# Shaping a minibinder against LptC

Target, the lipopolysaccharide export system protein LptC from Gammaproteobacteria: MTVLSFRKLKHWPGVIALSVCAGTTAWILERLEEQNIPREAVGPDEPDSYMENFVQTAMDERGRLESRLRAKRMFHFSDDTTQLLHPALELSSDNPKAPWFARADSGWIGAGNDTVLLYGNVSVWRQNPEGLREIEVQAPDLRILPKKRYAETDSATTIITPTGITQGIGMRARLAFGLVELLKNVRTHYDEKR

Starting binder: MREPVLRVRVRIDPDGNIDADVYFRGRYRNIRFPYPDEEERSEAIRQLLRFIVRQFQSEFRPRLEEYEIELEVDSDVEYDFPFYRRRRRR

Predicted starting complex, target first:
């Protein structure tokens, strides 16, 4: 089930990009919190837009909420990529109960909003109307394809539901259907019930 | 009843937030962020418009011959964007 992805060179850029974005984002965050660091930005690409406490709301063609993105800081680059500090994302789904929410320490959005990478203490959840989290997914990183309402990670993942906790390595999620699949080393602990 | 390909309205609310409404092909986006420093307002609006235009071009890939942008900015900032023409009402 995991074999083909390890052997193909076309998947290698995805792994590298995920690692680079995580390192770059963490480095930027650390620099922003420190003071008096004599750091010359050596990279040729500097952000061409910067916003604090950024909120972007997108509606579909029928005027319904499609997505909402919040971030403490947003850095946008000339290739239409975006780096985010403390992102929070809301995505609609076909499930009438509730949209999906996500948050992380940092994030990256690829050109055209086709890919979102989240890094650091990633949490993704769905709430019932009363605010109870019906399912929560926790991982150190996550790749989201918003237009496909799909999410994945290769990292250790914890899924929390009212009935228990499931842990595994690697995860794929189809957010429109509320379906979450753990790939390897799956272990479930049921809460108070046998 | 023909709409522009990309229509952007930027305003500054009383609390100092920069607020942009963006319309493209029946789709709507709103972009909002606080802007407490009036001395940097013109540059913040330029950055916002640059961001919007680049998202538009990257995500939607509009044809140049059908390209029409309508900008309405509640500010005295002058804008000069290549390939774009601001439409005025008299």
């Amino acid at each position: 089930m995991t074999v083909l992805s390890f052997r193909k060179l076309k998947h290698w850029p995805g792994v590298i990009a995920l690692s680079v974005c995580a390192g770059t984002t963490a480095w930027i965050l650390e620099r922003l919190e420190e003071q008096n660091i004599p750091r010359e930005a050596v990279g040729p690409d500097e952000p061409d837009s910067y916003m604090e406490n950024f909120v972007q709301t997108a509606m579909d063609e029928r005027g319904r909420l499609e997505s909402r993105l919040r971030a403490k800081r947003m850095f946008h680059f000339s290739d239409d990529t975006t780096q985010l500090l403390h992102p929070a994302l809301e995505l609609s789904s076909d499930n009438p109960k509730a949209p999906w929410f996500a948050r992380a320490d940092s994030g990256w959005i690829g050109a055209g909003n086709d890919t979102v990478l989240l890094y650091g203490n990633v949490s993704v959840w769905r709430q019932n109307p009363e605010g109870l989290r019906e399912i929560e997914v926790q991982a150190p990183d996550l790749r989201i394809l918003p237009k496909k309402r799909y999410a994945e990670t290769d990292s250790a993942t914890t899924i929390i539901t009212p009935t228990g906790i499931t842990q595994g390595i690697g995860m794929r999620a189809r957010l429109a259907f509320g379906l979450v699949e753990l790939l390897k080393n799956v272990r479930t602990h049921y809460d108070e019930k046998r | 009843m023909r709409e522009p390909v990309l229509r952007v309205r930027v305003r500054i609310d009383p609390d100092g937030n920069i607020d942009a409404d963006v319309y493209f092909r029946g789709r709507y986006r709103n972009i909002r962020f606080p802007y407490p420093d009036e001395e940097e307002r013109s540059e913040a609006i330029r950055q916002l418009l640059r961001f919007i235009v680049r998202q538009f071009q990257s995500e939607f890939r509009p044809r140049l011959e059908e390209y029409e942008i309508e900008l309405e900015v509640d500010s005295d900032v002058e804008y000069d964007f290549p390939f774009y023409r601001r439409r005025r009402r008299r």

The binder's third strand pairs with a target strand through backbone hydrogen bonds to LptC V55, T57 and M59. Its first helix lies across target M51, F54, M74 and H76, and reaches the charged target residues D48, D80 and K147.

All structures and binding effects here are computed, and experiments might show something different. Each mutant is compared with the working design, the best so far, which is initially the starting binder.

## 1. Q47A/F51Y/R89A

Problem: What does Q47A/F51Y/R89A do?

Solution: It is predicted to strengthen binding and becomes the working design. In the helix, Y51 keeps phenylalanine's contacts with target M51, F54, M74 and H76 and adds a hydrogen bond to target Q56, plausibly suiting a hydrophobic patch with a polar rim. A47 still holds target S49 but loses a hydrogen bond to the target Y50 backbone, while loop position 89 makes no lasting contact. As the pose shifts, binder Q55 gains a hydrogen bond to target D80. No substitution can take sole credit.

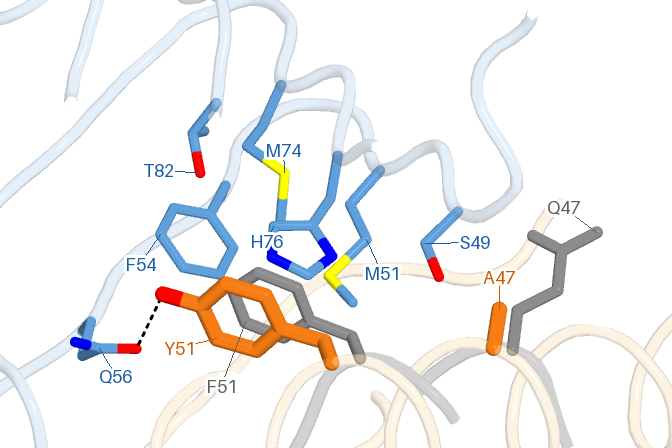
F51Y and Q47A near target S49, M51, F54 and Q56, with old side chains gray, new ones orange and target residues blue. Only one of the repeated predictions is pictured each time, with dashes for its possible hydrogen bonds; a bond that most other predictions lack is treated as absent in the text.

## 2. V5G/R29Y/V53T

Problem: How does V5G/R29Y/V53T fare?

Solution: Predicted binding is reduced. On the pairing strand, R29 rests against target Q56, whereas Y29 meets target A58. Binder positions 5 and 53 lie outside the interface, though replacing their valines might loosen the fold.

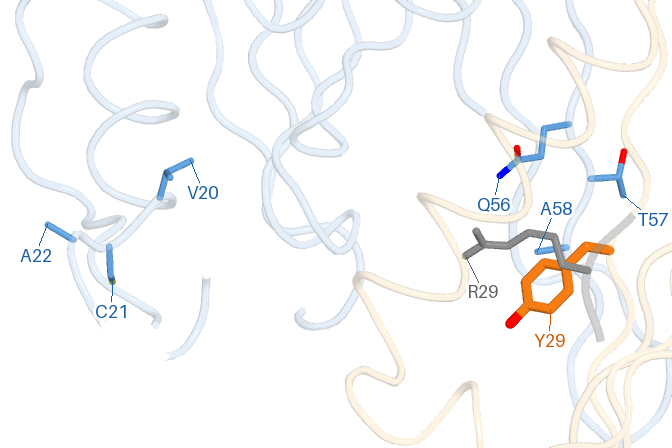
R29Y beside target Q56, T57 and A58.

## 3. F24E/I31L/E65S

Problem: What follows from F24E/I31L/E65S?

Solution: This mutant is predicted to diminish binding. Strand residue L31 touches target F54 and Q56 as isoleucine does, and the other two positions stay off the target. Binder R29 gains a hydrogen bond to target Q56, but binder Q55 loses its bond to target D80. Altered shape at position 31 may reseat the binder.

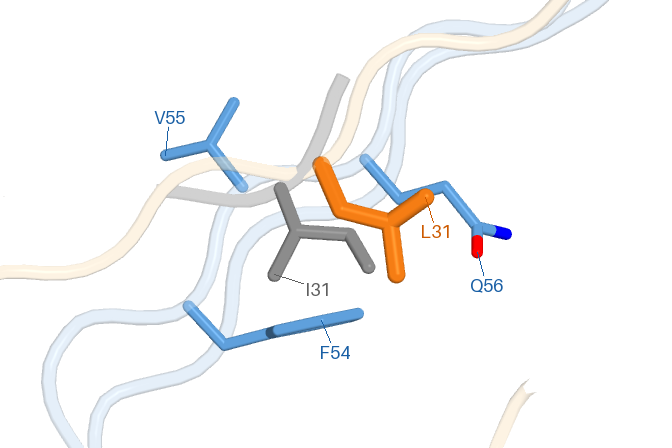
I31L with target F54, V55 and Q56.

## 4. I31F/R54Y/F60L

Problem: How does binding respond to I31F/R54Y/F60L?

Solution: Predicted binding is greatly reduced. Helix residue Y54 stays against target H76 and S78, adding contact with target D80 and a hydrogen bond to the S78 backbone, but arginine's salt bridge to target D48 is gone. F31 retains target F54 and Q56, and binder position 60 has no steady partner. Binder R27 also loses target E61 and E66, and binder Q55 its bond to D80. Together, these polar losses may explain the drop.

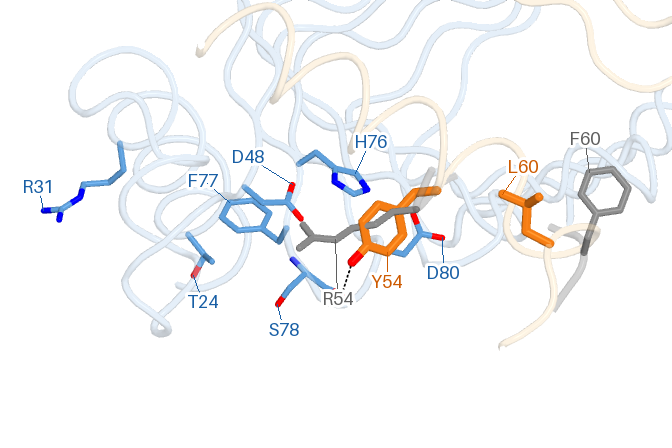
R54Y and F60L, with target D48, H76, S78 and D80.

## 5. F33A/L71I

Problem: What is the effect of F33A/L71I?

Solution: The pair is predicted to weaken binding. Strand residue A33 still reaches target M51, but a methyl group probably covers it less well than a ring. Binder position 71 is outside the interface, and the bond from binder Q55 to target D80 disappears.

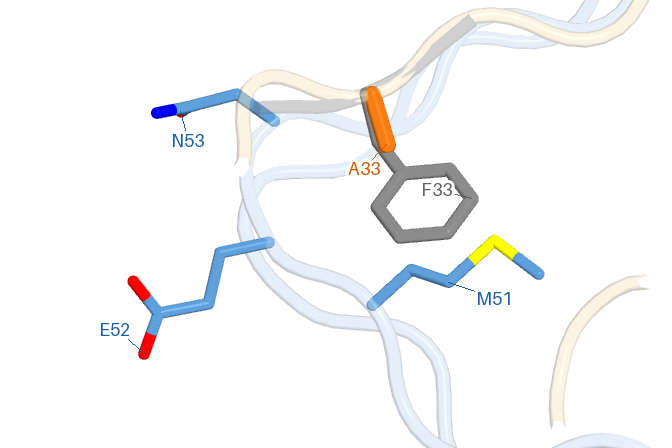
F33A near target M51, E52 and N53.

## 6. R27K/R50E/V53E

Problem: What happens with R27K/R50E/V53E?

Solution: Predicted binding is reduced. K27 preserves the strand's contact with target E61 and salt bridge to target E66, while binder position 53 remains unengaged. In the helix, R50 lies against target D48 and hydrogen-bonds to its backbone, whereas E50 puts a negative charge beside that acid. Repulsion is a likely contributor, and binder R32 also ends up near the like-charged target R70.

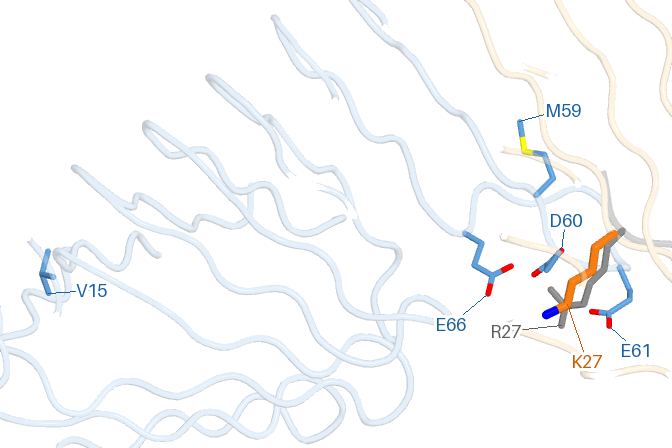
R27K with target M59, D60, E61 and E66.

## 7. R29K/L49M/Y51F

Problem: Where does R29K/L49M/Y51F lead?

Solution: It is predicted to diminish binding. F51 keeps the hydrophobic contacts but gives up target Q56, and binder Q55 loses hydrogen bonds to target D80 and N113. K29 touches target Q56 and A58, and M49 has no stable contact. This supports a role for the tyrosine hydroxyl without isolating it.

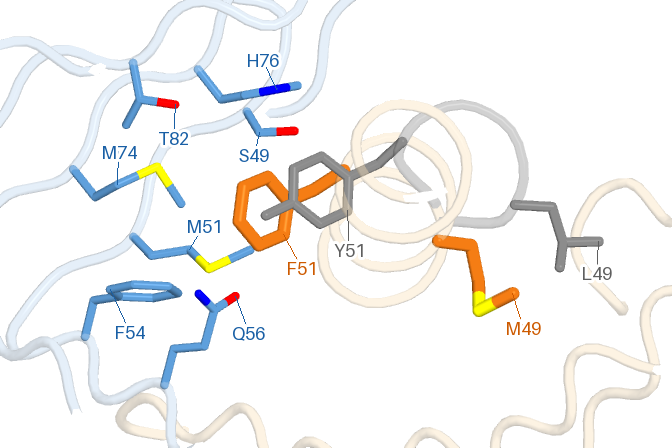
Y51F and L49M, with target M51, F54, Q56, M74 and H76.

## 8. L49V/F56L

Problem: Does L49V/F56L alter binding?

Solution: These substitutions are predicted to weaken binding. Neither helix position has a steady target contact, before or after, yet binder Q55 loses its bond to target D80. Smaller side chains may change how the helix sits within the binder.

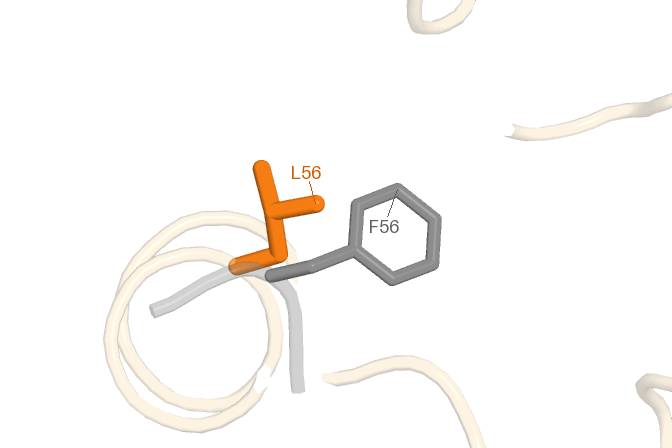
F56L, with no target residue close enough to draw.

## 9. N30Q/P34S

Problem: What comes of N30Q/P34S?

Solution: It is predicted to boost binding and becomes the working design. Q30 maintains backbone pairing with target T57. Where P34 simply rests against target N53, S34 hydrogen-bonds to it and adds a backbone bond with target E52. Serine has the backbone NH that proline lacks, so it may extend the strand pairing, although N30Q could also contribute.

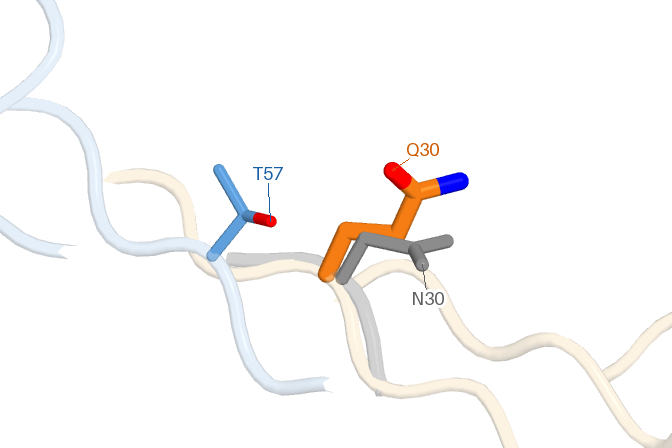
N30Q beside target T57.

## 10. R32E/I69L

Problem: How does R32E/I69L compare?

Solution: Predicted binding is essentially unchanged, so the working design stays. E32 pairs with target V55 through the backbone, as arginine does, which may explain why the charge reversal is tolerated. L69, on the fourth strand, only grazes target L18.

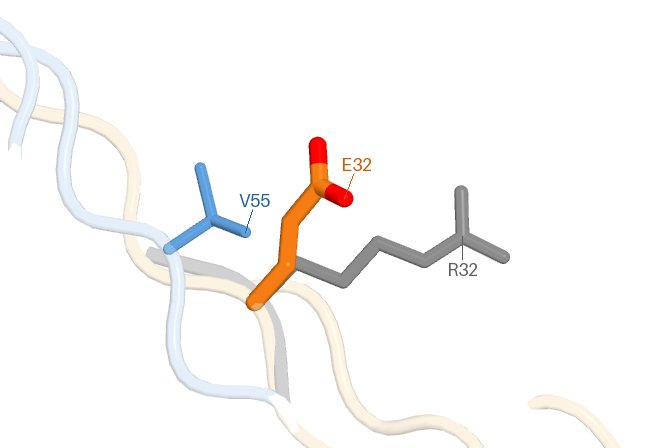
R32E beside target V55.

## 11. E3P/I69L

Problem: What does E3P/I69L do?

Solution: Predicted binding stays about level, and neither substitution is kept. Binder loop position 3 and strand position 69 form no lasting target contact in either version.

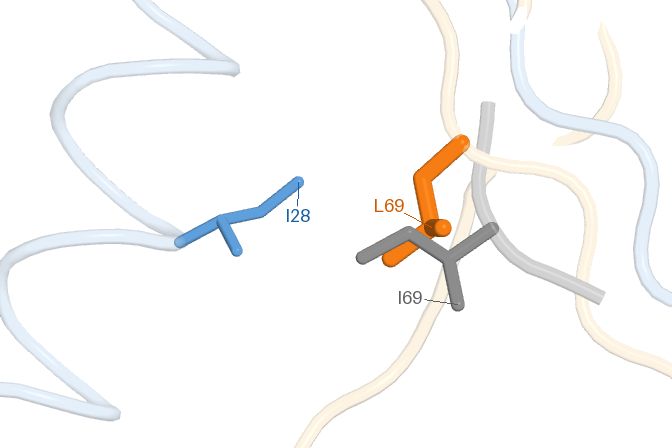
I69L with target I28.

## 12. R29A/R50F

Problem: How does R29A/R50F fare?

Solution: This pair is predicted to weaken binding. A29 keeps target A58 but loses target Q56. F50 gives up arginine's hold on target D48 and merely brushes target S49. Binder R54 also loses its salt bridge to D48, and binder S58 sits less closely against target D80. New contacts from binder R27 to target M59 and D60 apparently do not compensate.

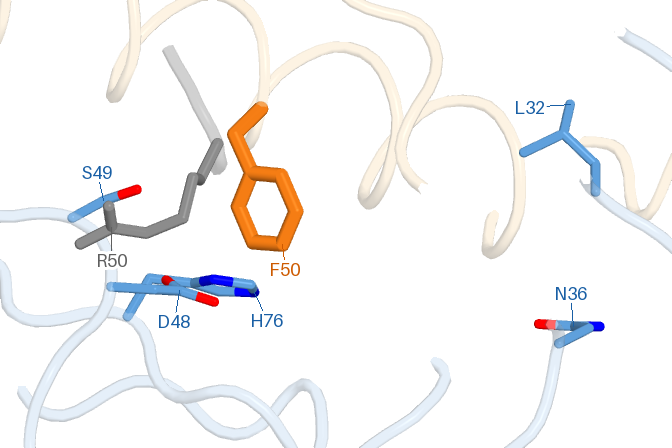
R50F near target D48, S49 and H76.

## 13. F33A/L71I/V73A

Problem: What results from F33A/L71I/V73A?

Solution: Predicted binding is reduced. A33 touches target M51 and now F54, while binder positions 71 and 73 remain off the interface. Binder S34 and P36 gain contacts with target E52 and Y50, respectively, but S34 loses its hydrogen bond to target N53. The missing ring may matter, though F33A is never tested without L71I.

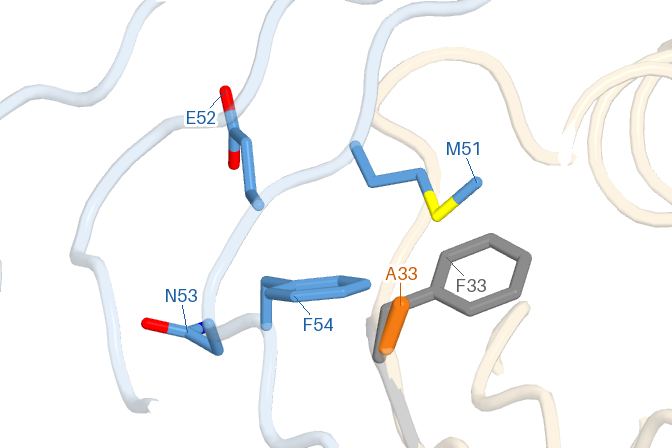
F33A with target M51, E52, N53 and F54.

## 14. L64P/F83E/R85L

Problem: Does L64P/F83E/R85L alter binding?

Solution: Predicted binding is about the same, and the working design stands. All three positions lie in binder loops, and their only contact, a glancing one between R85 and target R7, is lost.

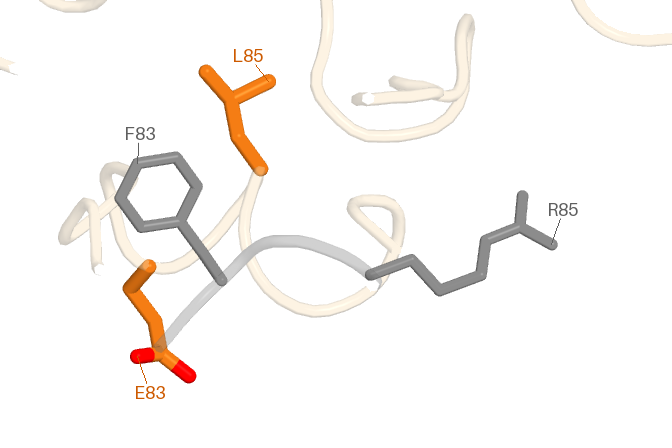
F83E and R85L, with no target residue near enough to show.

## 15. Q30A/R50S/F83W

Problem: What happens with Q30A/R50S/F83W?

Solution: The combination is predicted to diminish binding. A30 preserves backbone pairing with target T57, and W83 finds no steady partner. The short S50 scarcely reaches target D48 and loses the hydrogen bond to its backbone, while binder S58 loosens against target D80. Losing R50 is again a plausible cause.

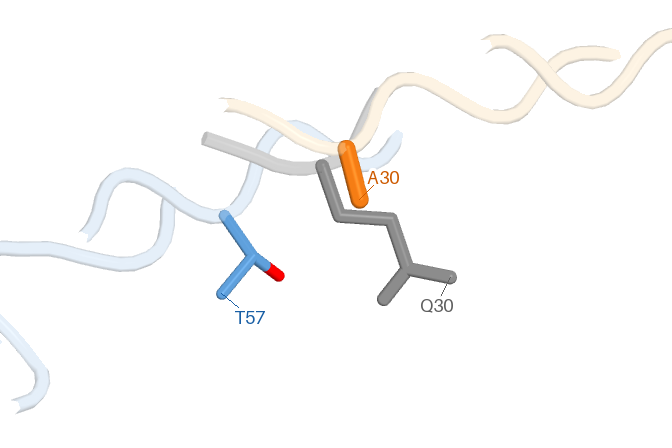
Q30A beside target T57.

## 16. L64P/Y84F/R85L

Problem: What is the effect of L64P/Y84F/R85L?

Solution: Predicted binding is effectively unchanged, and the mutant is set aside. Among these loop residues, P64 skims target A22, L85 drops the faint contact with target R7, and F84 stays unengaged.

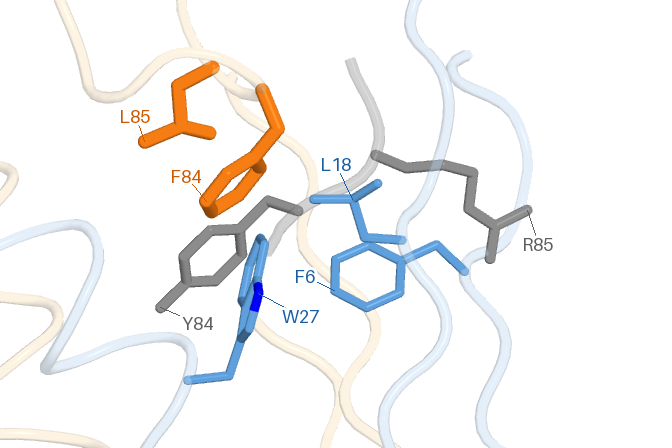
Y84F and R85L, with target F6, L18 and W27.

## The final design and what LptC wants

The best design overall carries Q47A/F51Y/R89A and N30Q/P34S. Its predicted binding is improved over the start, and its interface is modelled with confidence.

Final binder: MREPVLRVRVRIDPDGNIDADVYFRGRYRQIRFSYPDEEERSEAIRALLRYIVRQFQSEFRPRLEEYEIELEVDSDVEYDFPFYRRRRAR

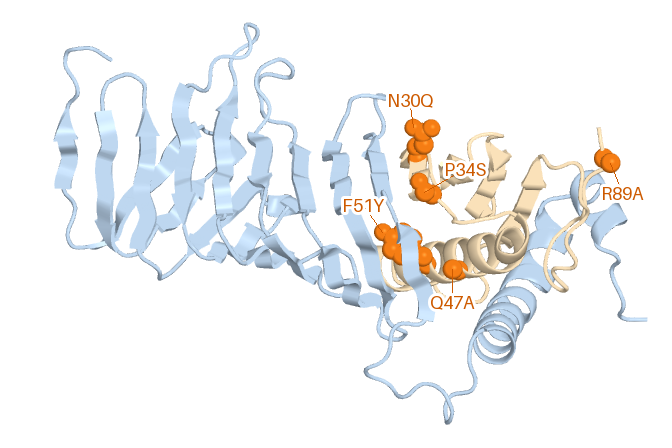
The final complex, with the target pale blue, the binder pale orange and side chains that differ from the start as orange spheres.

The predictions favor a binder strand whose positions 28, 30, 32 and 34 pair with the backbone of target M59, T57, V55 and E52. Position 32 appears tolerant of either charge, while serine seems to suit position 34 better than proline. Binder I31, F33, L48 and Y51 cover the hydrophobic patch around target M51 and F54, with the tyrosine also bonding to target Q56.

Around that patch, the predictions favor complementary polar groups: binder R50 and R54 at target D48, binder R27 at target E61 and E66, binder Q55 and S58 at target D80, and binder E59 at target K147.

They disfavor mutants that replace either of those helix arginines, reshape I31, strip the ring from F33 or shrink hydrophobic residues that may support the fold. Mutants confined to the binder's loops make little difference. Because the substitutions come in groups, each single-position preference remains an inference.